The target is prolactin-inducible protein from Metatheria.

Target sequence: MYHLQTLSSSIAIIFLGLSLQLLTTSEATDIQKVLEVNVIPMRPAKPGEKIELACSVQSYLGNCALVKVYTLSNLPVDFPFGNFSYTYCVCPGEAKTFYWTIQSSRTVNVGCRAAFHLDDVCPEGQNSVPPQHKRRYGINMKILKIIN

Starting minibinder sequence: MIQNIYIQIEDKEKGIKILIKMLVEAESEEDEETTLREVISFLKNLVGIPDPKVKKTEKLGENRWRFVLESIKEDPEAVREEREAQ

Co-folded model of the target and the binder:
């Protein structure tokens, strides 16, 4: 009886801590979102080690919109399999993740920029970006720590 | 060094003004002046936003800030899109 309650309490405490952290982070941003970019945190890497850069993009418009996604870094990084830009139709309620392989000899900040495509449309004509949002874009960058 | 930087860019006054809303987190304790210098350098050199001016600063923790900045120049992404449309 006690060991089951103790185990339950420990799991609940950890889960509550994670939930509070997520809620605090969301409220602490207090930034009106229309096009949100989130870089998945990267583990520390050795110089020249290949690591995945992953950017999750989410739109808060009420309809689908065509989005362009680019990488950004404060110092040059290598893309052994190419530094692609993506054009993708992002719809409500869904986050889309884009991937690159990168490597660096130095600690860098790296991430993505996402912006609405001004002139092109999603298939089936679901594409209206309200004028007040056409030039809005989001950026997120995270550290890629290089440890020798 | 900044470990997380989150930015939302807004077009104001029909492209004459850009509003920049940021959440910035450093790796360890860092003073406001140092962090703001890094942020302004990032905006100018990497994002291509000329002459950002601080409008509001809010310290959220020892290594976390919320900034609101403004620039009166065109958004580089908007200029790129216009050139491609021509």

All structures and effects on binding are computed predictions, untested by experiment.

The first mutant is I7M. In the binder's first strand, I7 pairs backbones with target I139 and packs against it. After I7M, the binder is predicted to bind more loosely than the starting design, which remains the baseline. Methionine keeps both interactions and binder Y6 reaches target K33, so the contacts do not explain the loss. Branched isoleucine may support the strand better.

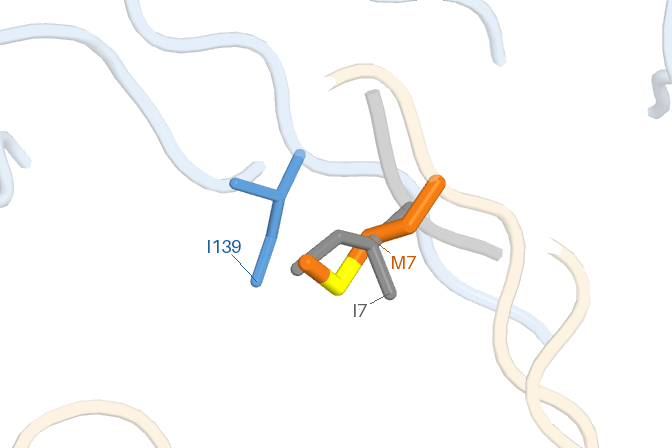
I7M beside target I139, with the old side chain gray, the new one orange and the target blue. Throughout, dashed lines are the polar contacts of just the one model drawn; a bond that most other predictions lack is treated as absent in the text.

I5G removes a first-strand side chain that rests on target M141, where the binder's backbone hydrogen-bonds to N140 and M141. Predicted affinity following I5G turns out far lower. No reliable pose emerges, probably because glycine gives up packing and loosens the strand.

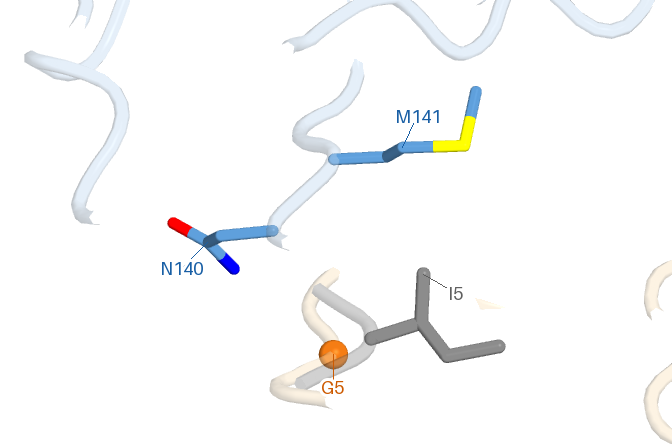
I5G laid onto the baseline pose, with target N140 and M141.

E84Q neutralizes a second-helix residue that only grazes target K68. All told, this mutant is expected to bind about the same, and it is not retained. Glutamine makes no lasting target contact, suggesting that this charge matters little.

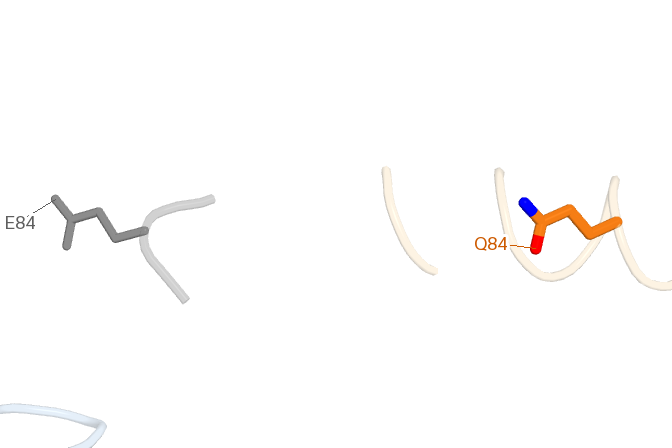
E84Q, with no target residue near enough to draw.

Q8D changes a first-strand glutamine that touches target I31 and hydrogen-bonds to the L35 backbone. After Q8D, the binder is predicted to bind tighter and becomes the baseline. D8 forms a salt bridge with target R136, a plausible source of the gain. The pose shifts: binder Y6 leaves target E36 and hydrogen-bonds to N38, while binder D11 pairs backbones with target R135 and binder K14 leans on that arginine.

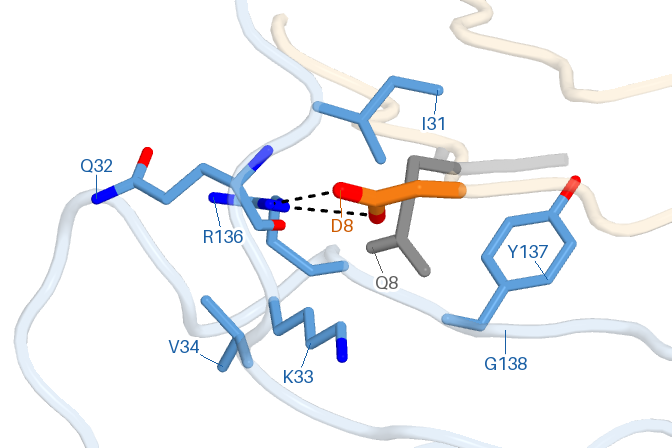
Q8D with target I31, K33, R136 and their neighbors.

K21V replaces a second-strand lysine that now lies against target D30. Predicted affinity following K21V is far lower. Valine meets target I31 instead, and binder D11 trades its backbone bond with target R135 for a salt bridge. Weaker strand pairing may contribute to the loss.

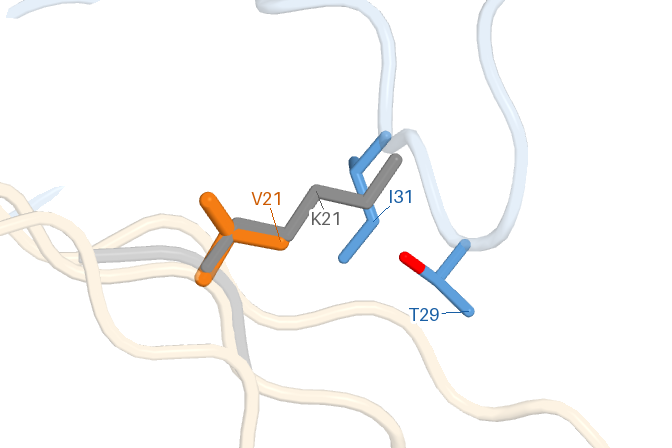
K21V near target T29 and I31.

K14Q replaces the first-strand lysine resting on target R135. All told, the K14Q mutant is expected to bind more weakly. Glutamine holds no steady contact, binder D11 loses its backbone bond to R135, and binder K21 leaves target D30. These losses apparently outweigh a new hydrogen bond from binder N4 to target K142.

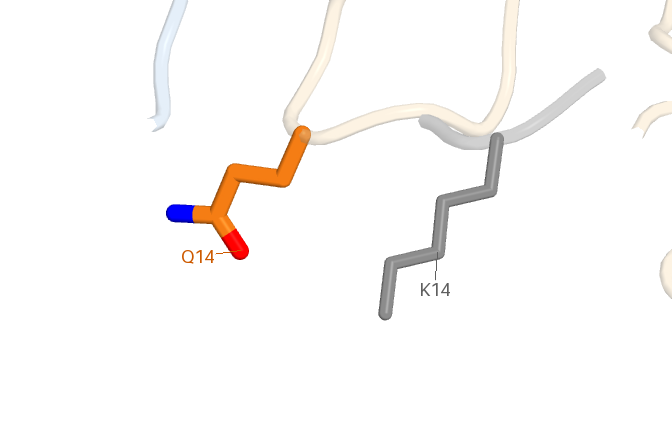
K14Q, with no target residue within drawing range.

N4G+I7Y+R66D alters the first and fourth strands. N4 hydrogen-bonds to target N140 and touches K142, I7 pairs with target I139, and R66 has no regular partner on the target. After these replacements, the binder is predicted to bind far more loosely. It has no dependable pose. A flexible glycine or bulky tyrosine could upset the pairing, but their effects cannot be separated from that of R66D.

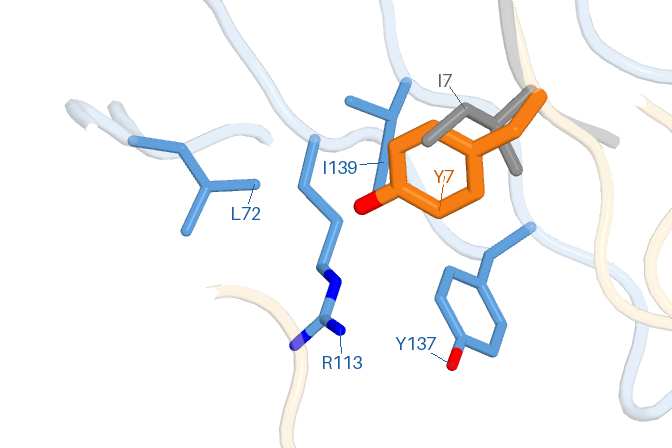
I7Y laid onto the baseline pose, with target L72, R113, Y137 and I139.

E13P changes a first-strand residue with no stable target contact. Computed affinity following E13P turns out lower. Proline gains no contact, binder K14 leaves target R135, and binder D11 swaps its backbone bond to R135 for a salt bridge. In this sequence, proline's constrained backbone may displace its neighbors.

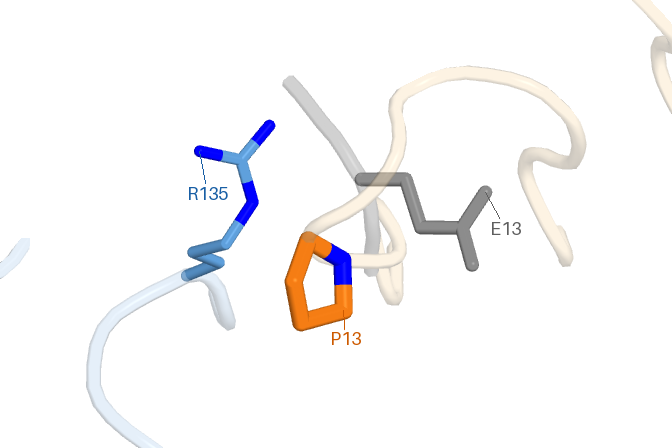
E13P near target R135.

Y6N shrinks a first-strand residue that hydrogen-bonds to target N38 and lies against N140. All told, the Y6N mutant is predicted to bind far more strongly, making Q8D+Y6N the baseline. Asparagine hydrogen-bonds to target K33 and the V37 backbone, while binder K21 leaves target D30. The compact amide seems to suit these polar partners in this setting.

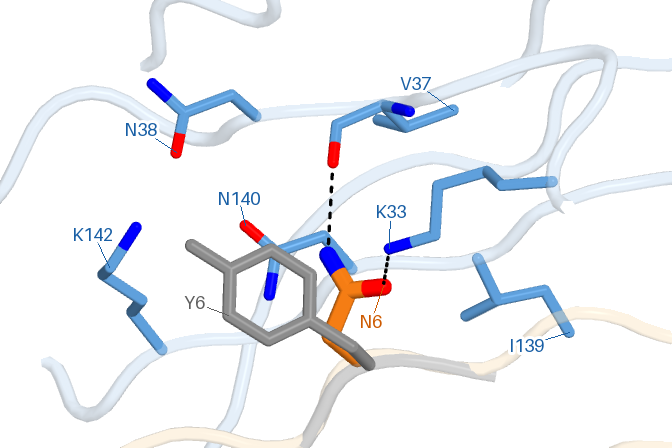
Y6N among target K33, V37, N38 and N140.

N6Y+K12L+E13P replaces that asparagine, bonded to target K33 and V37, and two first-strand residues without steady target contacts. After these replacements, the binder is expected to bind far more loosely. The pose shifts, with Y6 against target E36 and both L12 and P13 just brushing target R135. Losing the asparagine's bonds may contribute, though no replacement is isolated here.

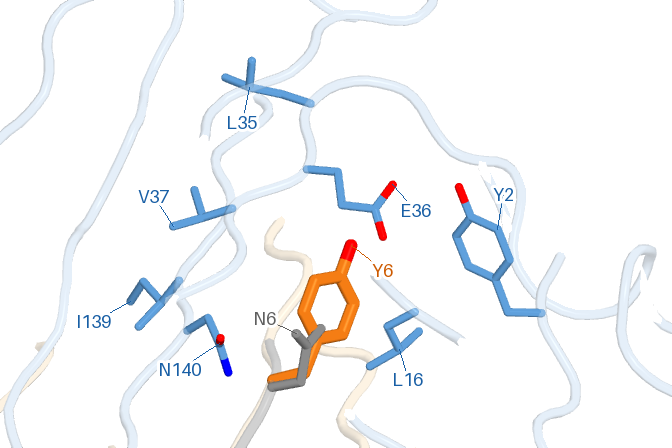
N6Y with target L35, E36, V37 and N140 among the residues shown.

I9F enlarges a first-strand residue that pairs backbones with target Y137 and packs against it. Predicted affinity following I9F is far lower. No convincing pose is found, which suggests that the ring is too bulky for this part of the strand interface.

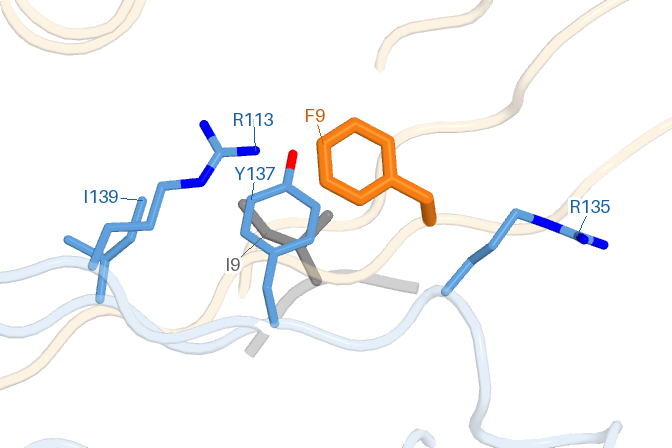
I9F laid onto the baseline pose, with target R113, R135, Y137 and I139.

K12E reverses a first-strand charge that has no persistent target contact. All told, the K12E mutant is expected to bind far more weakly. Glutamate also finds no partner, and binder N6 loses its hydrogen bond to target K33. The effect appears indirect, since contacts at position 12 do not explain it.

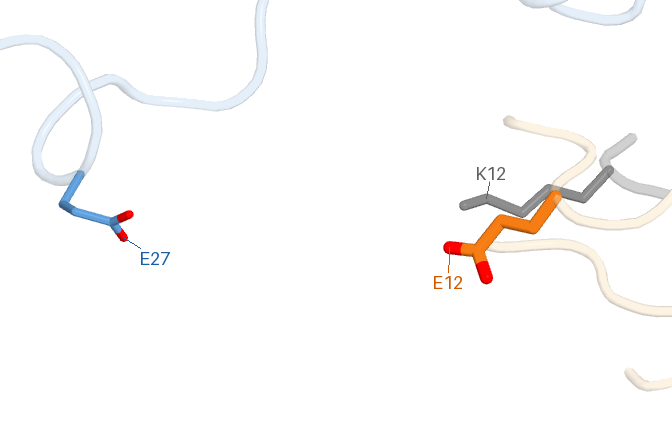
K12E near target E27.

I2L alters a loop residue whose backbone hydrogen-bonds to target N109. After I2L, the binder is predicted to bind about as before, and the baseline stands. The bond persists, presumably because it needs no particular side chain, although binder I5 and L46 lose packing against target M141 and L72, respectively.

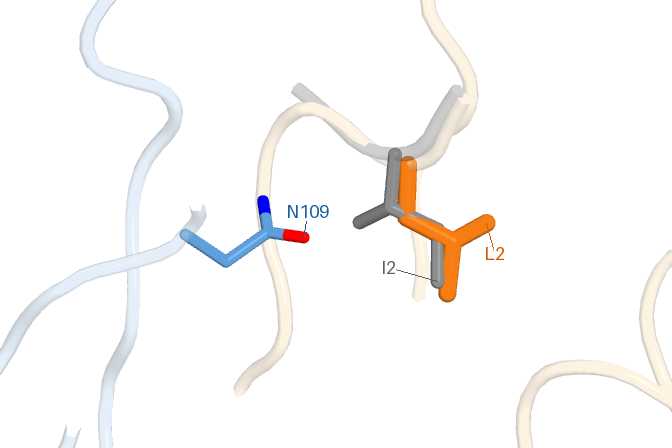
I2L beside target N109.

N6Y+E13P+K17F replaces the asparagine bonded to target K33 and V37, along with E13 and second-strand K17, neither in steady contact with the target. Predicted affinity following these replacements turns out higher, and this mutant becomes the baseline. Y6 hydrogen-bonds to target N38 and rests on N140, P13 packs against target R135, and F17 has no lasting target contact. Binder F42 gains target N74, while binder E27 loses its salt bridge to target K145 and binder L46 leaves target L72. Y6 and P13 each fared worse in earlier comparisons, so context seems to matter. F17 might act through the binder's fold, but it is not tested alone.

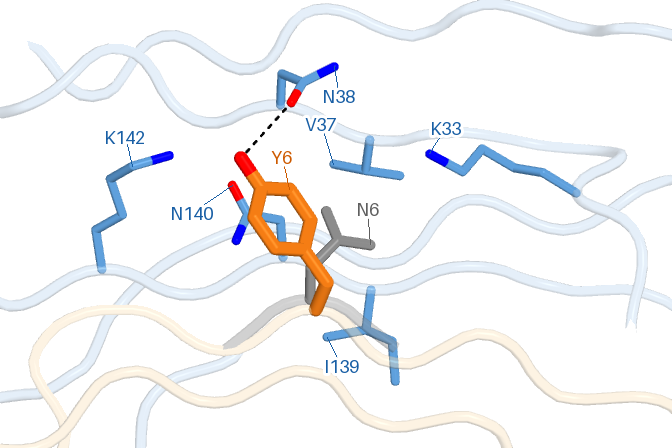
N6Y among target K33, V37, N38 and N140.

E10P replaces a first-strand glutamate lying against target R136. All told, the E10P mutant is predicted to bind far more weakly. Proline loses that contact and the pose shifts. Binder Y6 leaves target N38 and N140, binder M1 leaves target T107, and binder D75 gains a salt bridge to target R135. Proline probably distorts the paired stretch of the strand.

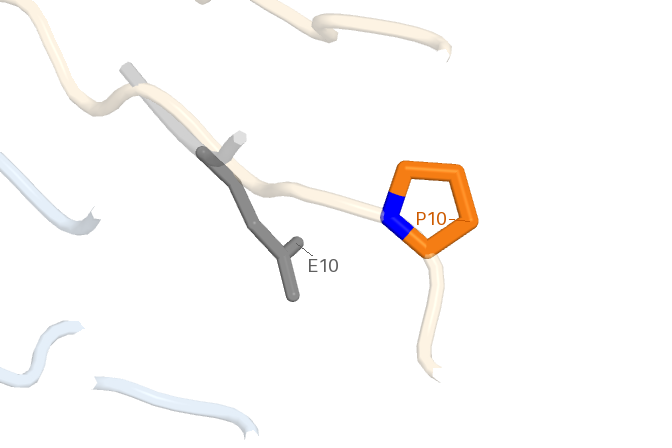
E10P, with no target residue close enough to show.

Y6S+D11E+F42T spans the first strand and first helix. Y6 engages target N38 and N140, D11 pairs with target R135, and F42 packs against target N74, N109 and M141. After these replacements, the binder is expected to bind far more loosely. S6 hydrogen-bonds to target N140, E11 keeps its pairing and adds target Y137, and T42 scarcely reaches target M141. Among other changes, binder P13 leaves target R135 and binder E27 regains target K145. Lost aromatic packing is a plausible cause, though no single replacement can be blamed.

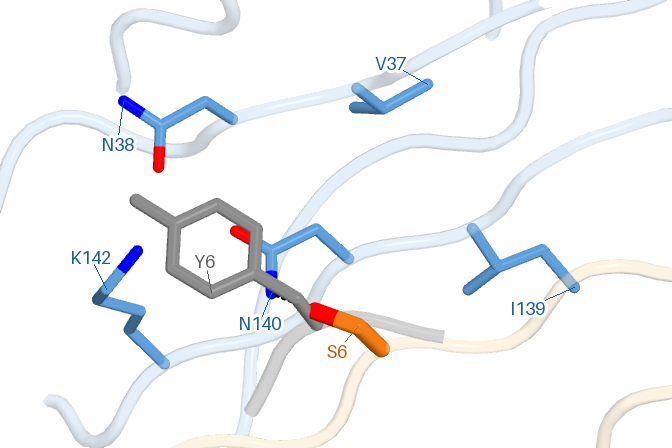
Y6S with target V37, N38, I139, N140 and K142.

N4S shortens the first-strand residue that hydrogen-bonds to target N140 and touches K142. Computed affinity following N4S turns out far lower. Serine keeps only the K142 contact. In the shifted pose, binder I5 and Y6 lose hydrogen bonds to target N140 and N38, respectively. Binder P13 leaves target R135, and binder K73 comes near that like charge. Asparagine's reach to N140 probably helps position the strand.

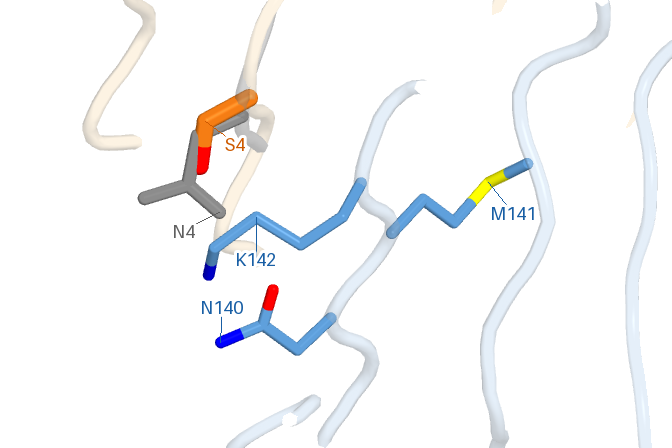
N4S beside target N140, M141 and K142.

The best design carries Q8D+E13P+K17F, with position 6 back at tyrosine, and is predicted to bind far more strongly than the start.

Final sequence: MIQNIYIDIEDKPKGIFILIKMLVEAESEEDEETTLREVISFLKNLVGIPDPKVKKTEKLGENRWRFVLESIKEDPEAVREEREAQ

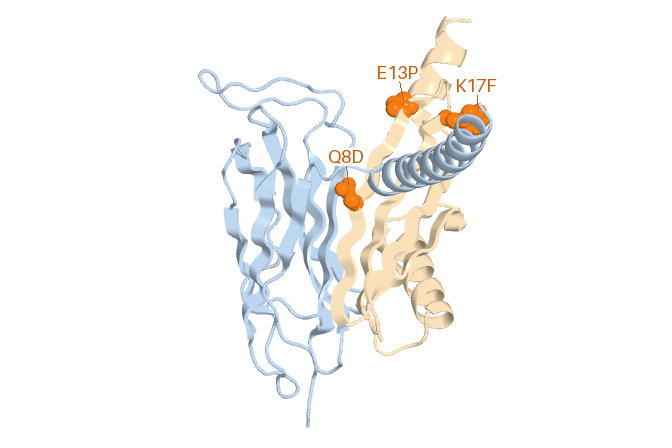
The final complex, with the target pale blue, the binder pale orange and side chains that differ from the start as orange spheres.

The predictions favor a binder whose first strand pairs, through positions 3, 5, 7, 9 and 11, with target I143, M141, I139, Y137 and R135. They prefer isoleucine at 5, 7 and 9, asparagine at 4 for target N140, and aspartate at 8 for target R136, with binder E10 alongside. Position 6 can use asparagine toward target K33 and V37 or tyrosine toward N38 and N140, depending on the surrounding sequence. Hydrophobic binder residues F42, L46 and V47 cover the patch around target M141 and I139.

The predictions also favor keeping binder K12, K14 and K21, although their direct contacts are sparse or absent. They disfavor glycine at 5, serine at 4, methionine at 7, phenylalanine at 9 and proline at 10. Proline at 13 is favored only in combination with Y6 and F17.